The target, TPD1 protein homolog 1-like from Pentapetalae: MNRIGGECSKDDVAIYQGPTEPLPDGVPTYTVQILNVCASDCSISDIHVSCGWFSSARLVNPSVFRRIYYDDCLVNDGNALGPGDGISFQYANSFPYPLSVSAVSC

The starting binder, a 65-residue minibinder: QKLSKAYKFLIELEKLQKQTMEDIKNGKASPKKIEKAFDKLAKKYPDLVDEDFKLDLKILKEMAQ

Predicted complex (target, then binder):
């Protein structure tokens, strides 16, 4: 299972998103989980997510997830997720944003 | 009711983003027109203008050039 030159890829970061309880005023919410699922115990940093014009009516902790340009959101302030680690956040909007990993660093 | 106002602002901003992107694609946008539209929205919700709003404006103006 060990290999010389084995590197992580964006496929080693998983994103899960599902609807959660709306805010009291009826605004929809969604919970997002972003996990390092690398089978070879890699540490993954500088994780970027394609996120369109990602916005939330409810503040999302910017050190956890924030949009830094059009269609470019930064995970964990660029800090590494160790093996099996991840982040979670909730956002509020009328529709769920399609989210996909666009770049990582190993 | 900041949350309710924040949601209304978000909806209008999303609509403006979509309209502006469409206008850019069709060659109908200019930085001046984009700035005017964003200024109109900012005047309606002055307490909700933040760094993300300003970034959106900057990005869209750059795209229209």
């Amino acid at each position: 299972m060990n290999r010389i030159g084995g590197e992580c890829s964006k496929d080693d970061v998983a994103i899960y998103q599902g609807p959660t309880e709306p805010l009291p005023d009826g605004v929809p919410t969604y919970t997002v989980q972003i996990l390092n699922v690398c089978a070879s115990d890699c540490s993954i940093s500088d994780i970027h997510v394609s996120c369109g014009w990602f916005s939330s009516a409810r503040l999302v902790n910017p050190s956890v997830f924030r949009r830094i340009y059009y269609d470019d959101c930064l995970v964990n302030d660029g800090n590494a997720l160790g093996p099996g680690d991840g982040i979670s956040f909730q956002y509020a909007n009328s529709f769920p944003y399609p989210l996909s990993v666009s770049a990582v660093s190993c | 009711q900041k949350l309710s106002k924040a949601y209304k602002f978000l909806i209008e901003l999303e609509k403006l983003q979509k309209q502006t992107m469409e206008d850019i694609k069709n060659g109908k946008a200019s930085p001046k027109k984009i700035e005017k539209a964003f200024d109109k929205l900012a005047k309606k919700y002055p307490d909700l203008v933040d760094e993300d709003f300003k970034l959106d404006l900057k990005i869209l103006k750059e795209m229209a050039q």

The site on the target consists of a short stretch of strand, Arg67 to Tyr69, and several loops. These present aromatic residues (Trp53, Tyr70, Phe95 and Tyr97), small or polar ones (Ser55 to Ala57, Asn93 and Ser94), and a segment running from Leu23 to Pro28. The binder faces them with its first and third helices.

Every structure and binding outcome here is computed, and none has been measured. Each design mutates the best binder so far, called the parent, and is judged against it.

## Design 1: positions 7 and 63

Binder Tyr7, in helix 1, lies against the target's Val27, Ala57, Asn93 and Ser94, while Met63, in helix 3, rests on target Tyr70. What do Tyr7→Asn and Met63→Thr do together?

Prediction: The pair is disfavored by the calculation, which cannot place the binder reliably. Both replacements are smaller and more polar, so lost nonpolar contact is a plausible cause, though either could be responsible.

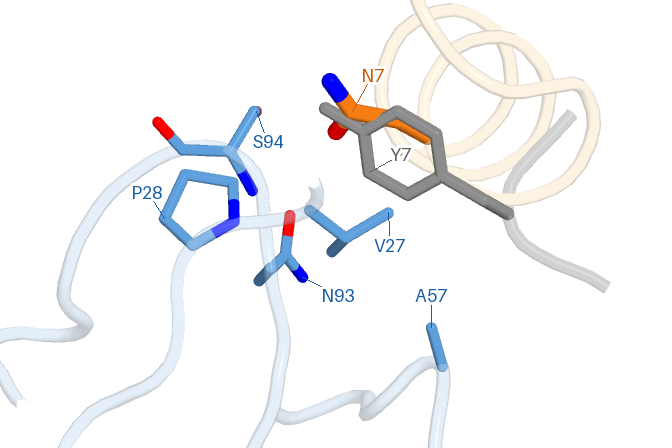
Tyr7→Asn near target Val27, Ala57, Asn93 and Ser94, with the old side chain gray, the new one orange and target residues blue. Here and below, any dashes link polar atoms that lie close in one sampled model; the text goes by what most predictions agree on, which may be fewer bonds.

## Design 2: positions 52 and 60

In helix 3, Asp52 only grazes the target's Arg67, and Leu60 sits against its Trp53. How does the binder fare with Asp52→Glu and Leu60→Lys?

Prediction: Predicted affinity is far lower, and no dependable binding mode emerges. Glutamate preserves the charge at 52, whereas lysine brings a charge to a hydrophobic contact. That makes Lys60 the likelier suspect, without proving it.

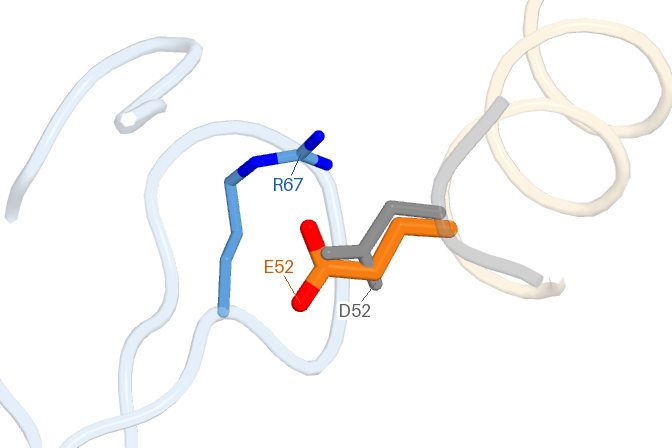
Asp52→Glu beside target Arg67, with the variant overlaid on the parent's pose.

## Design 3: position 31

Pro31 belongs to the binder's second helix and makes no lasting contact with the target. Does Pro31→Ala matter?

Prediction: The mutation is predicted to be tolerated, with essentially no change. Alanine is likewise out of touch with the target, which probably explains the indifference. The parent stays as it was.

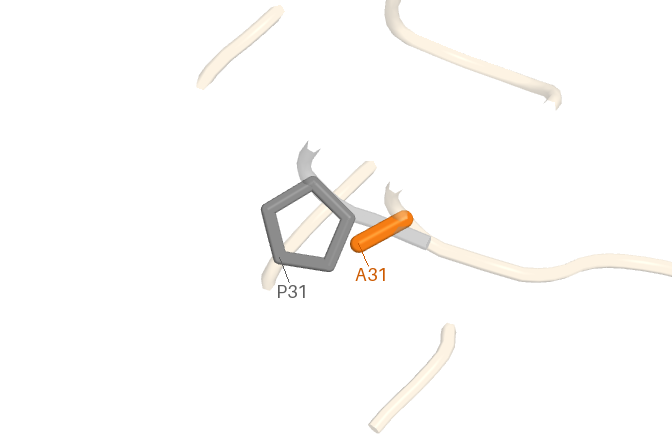
Pro31→Ala, with no target residue close enough to draw.

## Design 4: position 55

Leu55, in helix 3, only brushes the target strand at Arg67, Ile68 and Tyr69. What comes of Leu55→Met?

Prediction: This is favored by the calculation and becomes the parent. Met55 settles against target Arg67 and Ile68. Methionine is longer than leucine, unbranched and flexible, so it probably reaches a surface that leucine falls just short of.

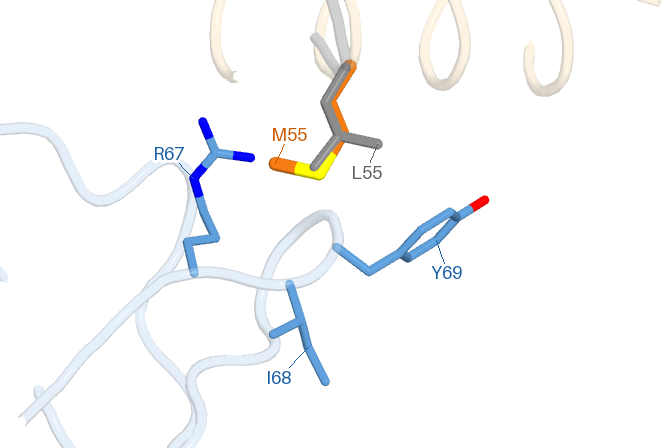
Leu55→Met alongside target Arg67, Ile68 and Tyr69.

## Design 5: position 14

From helix 1, Glu14 hydrogen-bonds to the target's Asn93 and Tyr97 and leans on its Phe95. What happens with Glu14→Asp, which keeps the charge and removes one carbon?

Prediction: Predicted affinity is lower. Asp14 still meets Phe95, but the hydrogen bonds are gone, presumably because its carboxylate cannot reach. Nearby contacts shift too: binder Ser4 bonds to target Asp25, Tyr7 exchanges target Asn93 for Pro28, and Leu10 leaves target Ser55.

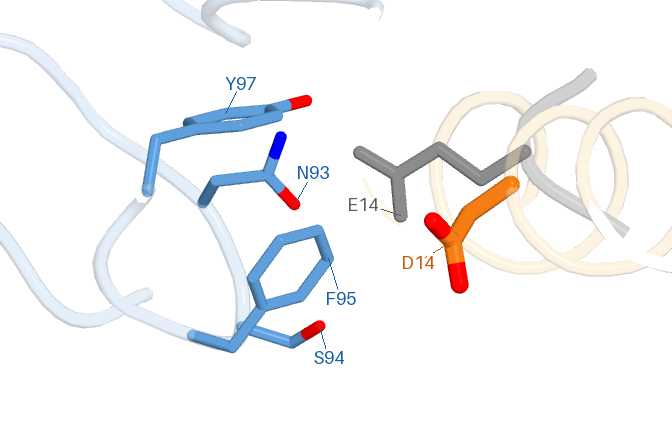
Glu14→Asp near target Asn93, Ser94, Phe95 and Tyr97.

## Design 6: positions 11 and 55

Binder Ile11 has a glancing contact with target Ser94, and Met55 lies along target Arg67 and Ile68. What is the effect of Ile11→His with Met55→Val?

Prediction: The combination is predicted to be severely damaging, leaving the binder's placement uncertain. Valine is shorter even than the original leucine, which fits a need for reach at 55, but the polar ring at 11 may also contribute.

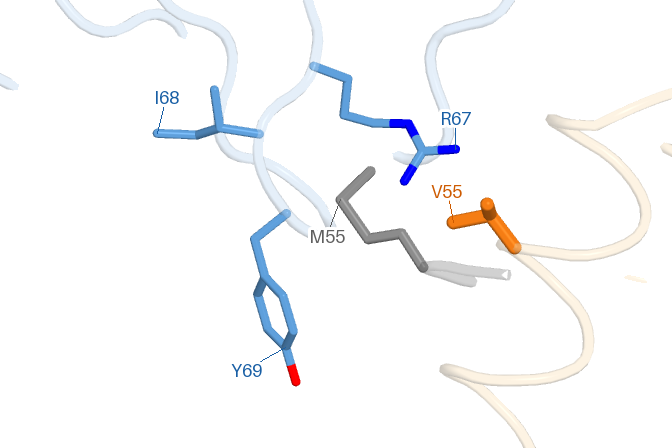
Met55→Val alongside target Arg67, Ile68 and Tyr69.

## Design 7: positions 4 and 10

In helix 1, Ser4 skims the target's Asp25, while Leu10 covers its Ser55, Ser56, Ala57 and Asn93. How do Ser4→Asn and Leu10→Asn compare?

Prediction: The calculation disfavors them. Asn4 remains marginal, and Asn10 hydrogen-bonds to target Ser55 and Asn93. Binder Tyr7 picks up target Pro28, but Met55 loses Arg67. The new bonds may not repay the loss of leucine's snug fit and the cost of stripping water from an amide.

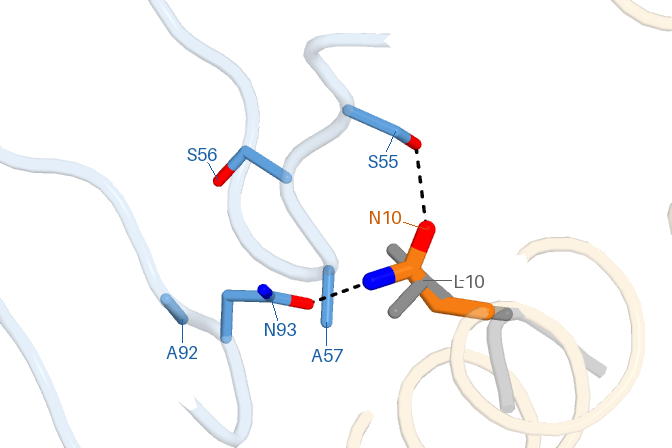
Leu10→Asn among target Ser55, Ser56, Ala57 and Asn93.

## Design 8: positions 3 and 17

In the current parent, Leu3 makes only faint contact with target Asp25, and Gln17, farther along helix 1, rests on target Trp53. What follows from Leu3→Tyr and Gln17→Asn?

Prediction: Predicted affinity is much higher, and both mutations carry forward. Tyr3 reaches target Val27, and Asn17 stays against Trp53. Binder Glu14 adds close contact with target Tyr97 while giving up its bond to Asn93. A larger ring at 3 or a more compact amide at 17 could seat the helix better; this design cannot separate the two.

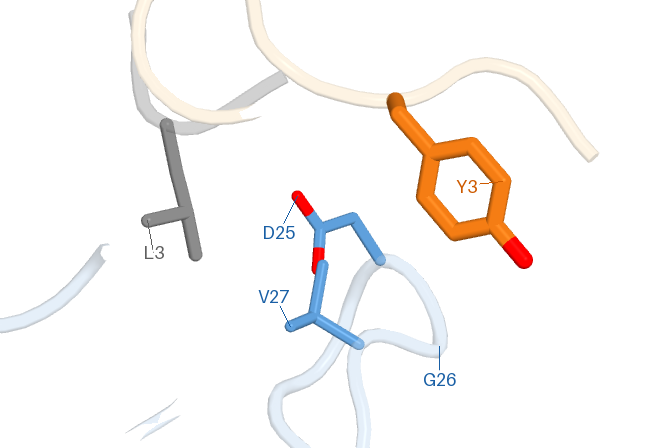
Leu3→Tyr near target Asp25, Gly26 and Val27, with the old binder overlaid on the new pose.

## Design 9: positions 14 and 56

Binder Glu14 now touches the target's Trp53, Phe95 and Tyr97, hydrogen-bonding to the last. Asp56, in helix 3, adjoins Trp53 and forms a salt bridge with target Arg67. How do Glu14→Tyr and Asp56→Met fare?

Prediction: They are strongly disfavored by the calculation, which finds no trustworthy arrangement of the complex. Greasier side chains might seem suited to aromatic neighbors, but these replace carboxylates with specific partners, and the tyrosine may also be too bulky.

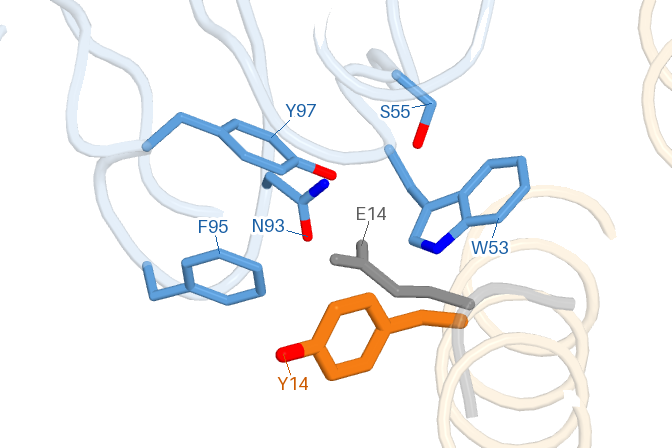
Glu14→Tyr near target Trp53, Phe95 and Tyr97, with the variant overlaid on the parent's pose.

## Design 10: positions 56 and 62

Binder Asp56 pairs with target Arg67 beside Trp53, and Glu62, later in helix 3, just grazes target Tyr69. What about Asp56→Arg with Glu62→Met?

Prediction: Predicted affinity is far lower, with no well-defined docking. An arginine facing Arg67 would turn attraction into repulsion, a likely explanation even though Met62 is not tested alone.

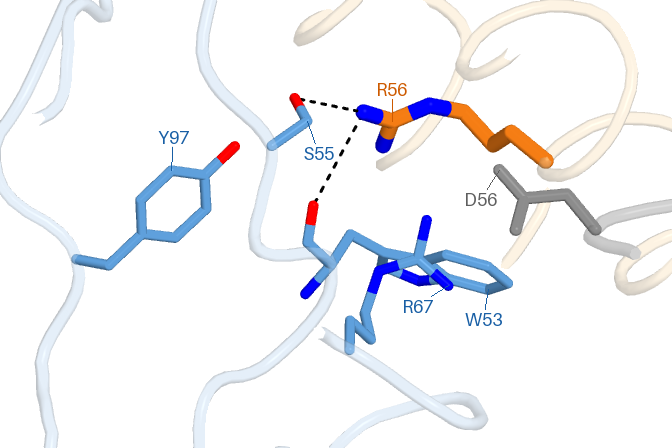
Asp56→Arg near target Trp53, Ser55, Arg67 and Tyr97.

## Design 11: positions 14 and 60

Binder Glu14 bonds to Tyr97 amid the target's aromatic rings, and Leu60 lies against target Trp53. How does this parent respond to Glu14→Asp and Leu60→Gln?

Prediction: The pair is predicted to be very damaging. Asp14 retains only Phe95, while Gln60 still meets Trp53. Binder Tyr3 loses target Val27, and Tyr7 trades target Ala57 for Pro28. Asp14 was already unfavorable alone, and a polar amide against tryptophan may add to the cost.

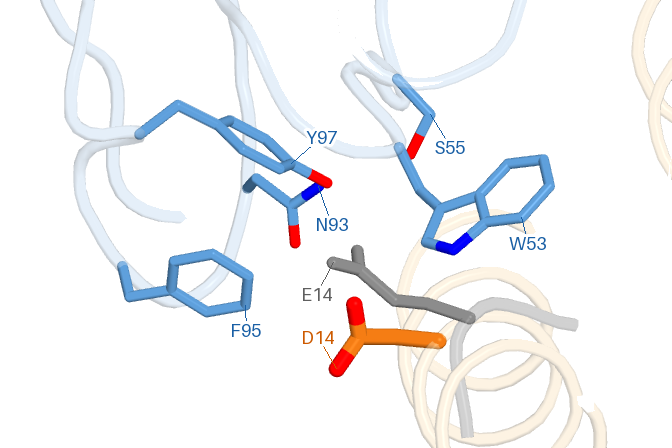
Glu14→Asp near target Trp53, Asn93, Phe95 and Tyr97.

## Design 12: positions 3 and 18

In helix 1, Tyr3 rests on the target's Val27, and Lys18 only brushes its Trp53. What do Tyr3→Ala and Lys18→Leu bring?

Prediction: Predicted affinity is about the same, so the parent is retained. Ala3 keeps just a faint contact with target Asp25, while Leu18 presses against Trp53. A gain at one position may offset a loss at the other, or neither may matter much.

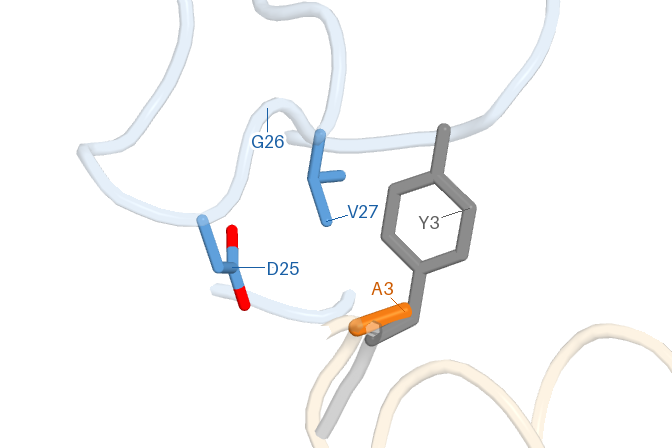
Tyr3→Ala near target Asp25, Gly26 and Val27.

## Design 13: positions 31 and 48

Neither Pro31, in helix 2, nor Leu48, in a binder loop, holds a steady contact with the target. What is the result of Pro31→Ala with Leu48→Glu?

Prediction: The pair is predicted to be advantageous and joins the parent. Neither new residue engages the target, so contacts do not explain the gain. Ala31 alone was neutral in an earlier parent, which hints at Glu48, perhaps acting through the binder's own fold or charge.

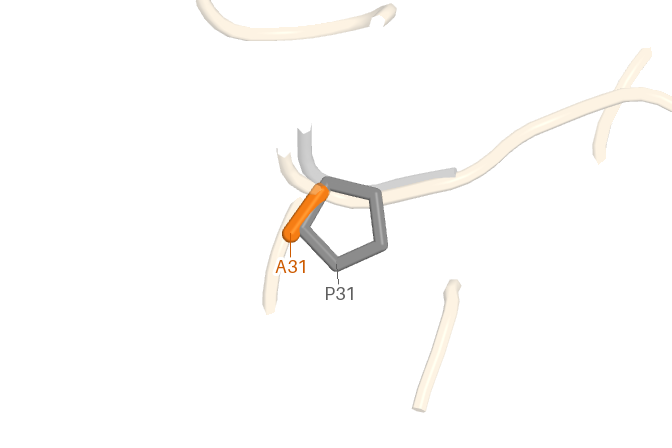
Pro31→Ala, with no target residue within drawing range.

## Design 14: position 56

Binder Asp56 both touches target Trp53 and makes the salt bridge to Arg67. What does Asp56→Ile do on its own?

Prediction: It is heavily disfavored by the calculation. Ile56 fits against Trp53 and Arg67, and binder Asp52 forms its own salt bridge with that arginine. Binder Leu10 and Glu14 regain target Asn93, while Tyr7 loses target Ala57 and Glu14 loosens against Tyr97. Since the new contacts fail to compensate, the site appears to want a carboxylate specifically at 56.

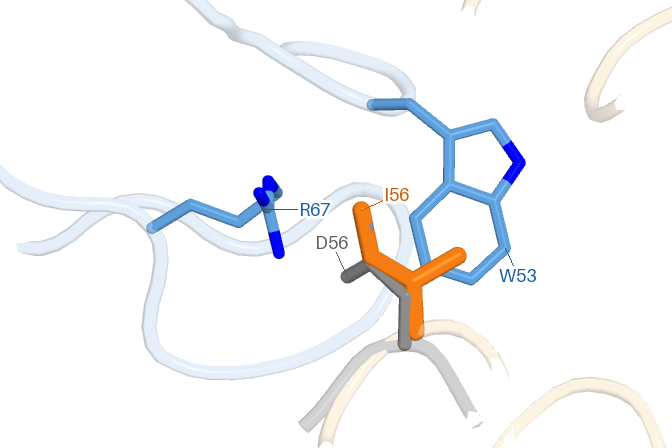
Asp56→Ile beside target Trp53 and Arg67.

## Design 15: positions 21 and 63

Met21, in helix 1, lies against the target's Trp53 and Tyr70, and Met63 meets the same tyrosine from helix 3. How do Met21→Lys and Met63→Phe turn out?

Prediction: Predicted affinity drops sharply, and the binder has no reliable position. Lysine brings charge into a hydrophobic cluster, while a rigid phenyl ring may crowd it. Either could be the cause.

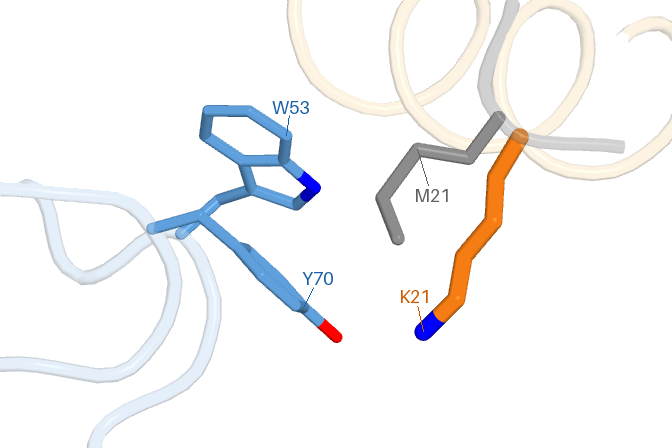
Met21→Lys near target Trp53 and Tyr70, with the variant overlaid on the parent's pose.

## Design 16: positions 10 and 59

Binder Leu10 covers target Ser55, Ser56 and Ala57, and Ile59, in helix 3, sits against target Trp53 and Tyr69. What happens with Leu10→Phe and Ile59→Phe?

Prediction: These are predicted to be highly damaging, and no convincing complex is modelled. Both positions already fit closely, so one or both rings probably lack room.

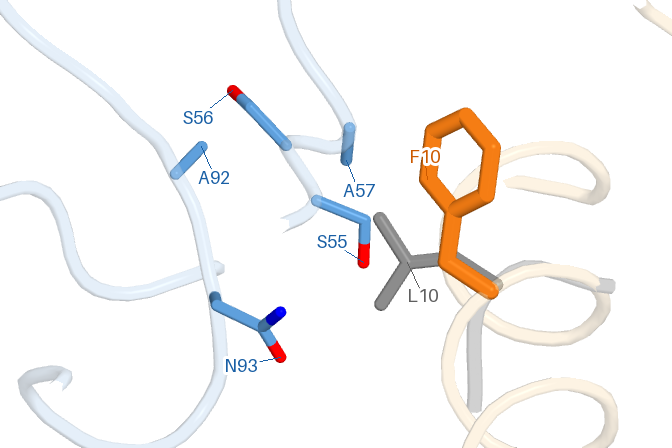
Leu10→Phe among target Ser55, Ser56, Ala57 and Asn93.

## Design 17: positions 7 and 63

Binder Tyr7 currently touches target Val27, Ala57 and Asn93, and Met63 rests on target Tyr70. What is the effect of Tyr7→Leu and Met63→Ile?

Prediction: The calculation favors the pair, which becomes the parent. Leu7 contacts target Val27, Asn93 and Ser94, while Ile63 only skims Tyr69. Binder Tyr3 gains target Leu23 and Ala57, plus a backbone hydrogen bond to Asp25. A smaller but still hydrophobic residue at 7 may let the start of the helix settle closer, though Ile63 could share the credit.

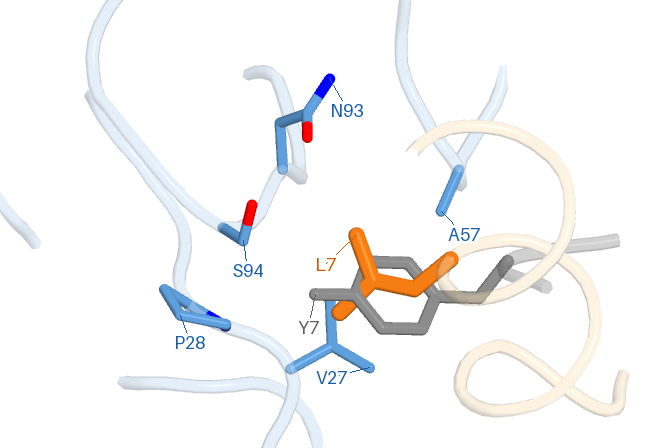
Tyr7→Leu near target Val27, Ala57, Asn93 and Ser94.

## Design 18: positions 7 and 21

Binder Leu7 spans target Val27, Asn93 and Ser94, and Met21 touches target Trp53 and Tyr70. What comes of Leu7→Thr with Met21→Tyr?

Prediction: Predicted affinity is much lower. Thr7 keeps only Val27, Tyr21 keeps only Tyr70, and binder Tyr3 loses its recent gains. Threonine may be too small and polar for its spot, and tyrosine too rigid to lie against both rings.

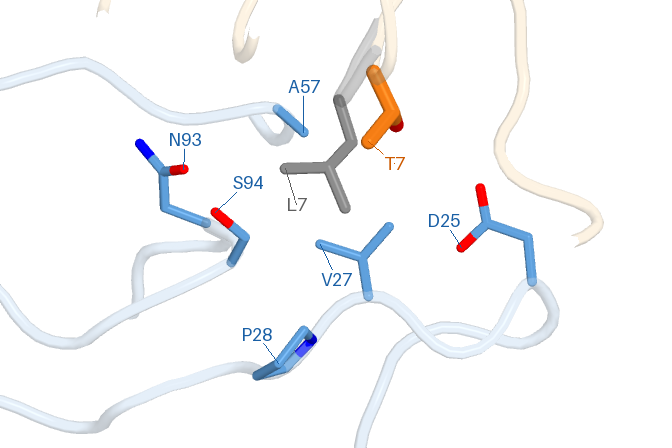
Leu7→Thr near target Asp25, Val27, Asn93 and Ser94.

## What this target wants

The best binder overall is design 17: QKYSKALKFLIELEKLNKQTMEDIKNGKASAKKIEKAFDKLAKKYPDEVDEDFKMDLKILKEIAQ

It carries Leu3→Tyr, Tyr7→Leu, Gln17→Asn, Pro31→Ala, Leu48→Glu, Leu55→Met and Met63→Ile. The calculation favors it by a wide margin over the start and models its interface with confidence.

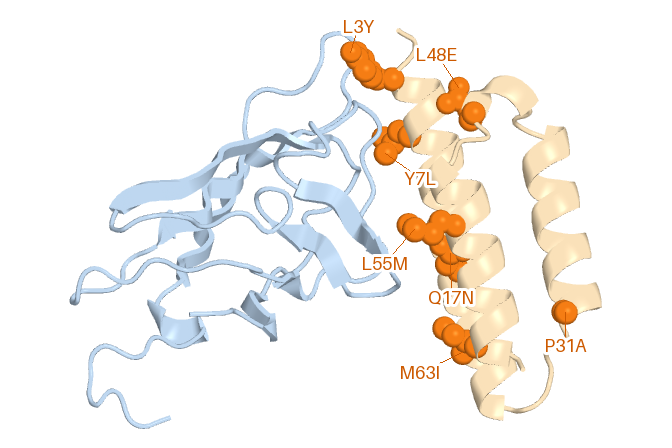
The final complex, with the target pale blue, the binder pale orange and side chains that differ from the start as orange spheres.

The predictions favor two well-placed acids: binder Asp56 paired with target Arg67, and Glu14, long enough to bond to target Tyr97. Along with flexible Met55, which reaches target Arg67 and Ile68, these have the support of single mutations.

The remaining preferences are inferred from paired changes. Binder Met21, Ile59 and Leu60 give target Trp53 nonpolar, nonaromatic neighbors, with compact Asn17 alongside. Leucines at 7 and 10 suit the target loops around Val27, Ala57 and Ser94. Binder Tyr3 spreads across target Leu23, Asp25, Val27, Ala57 and Arg58, though an earlier parent tolerated losing its ring when Leu18 came in.

The predictions weigh against shortening Glu14 or Met55, removing the negative charge at 56, putting polar or charged side chains at 7, 10, 21 or 60, and introducing aromatic rings at 10, 14, 21, 59 or 63.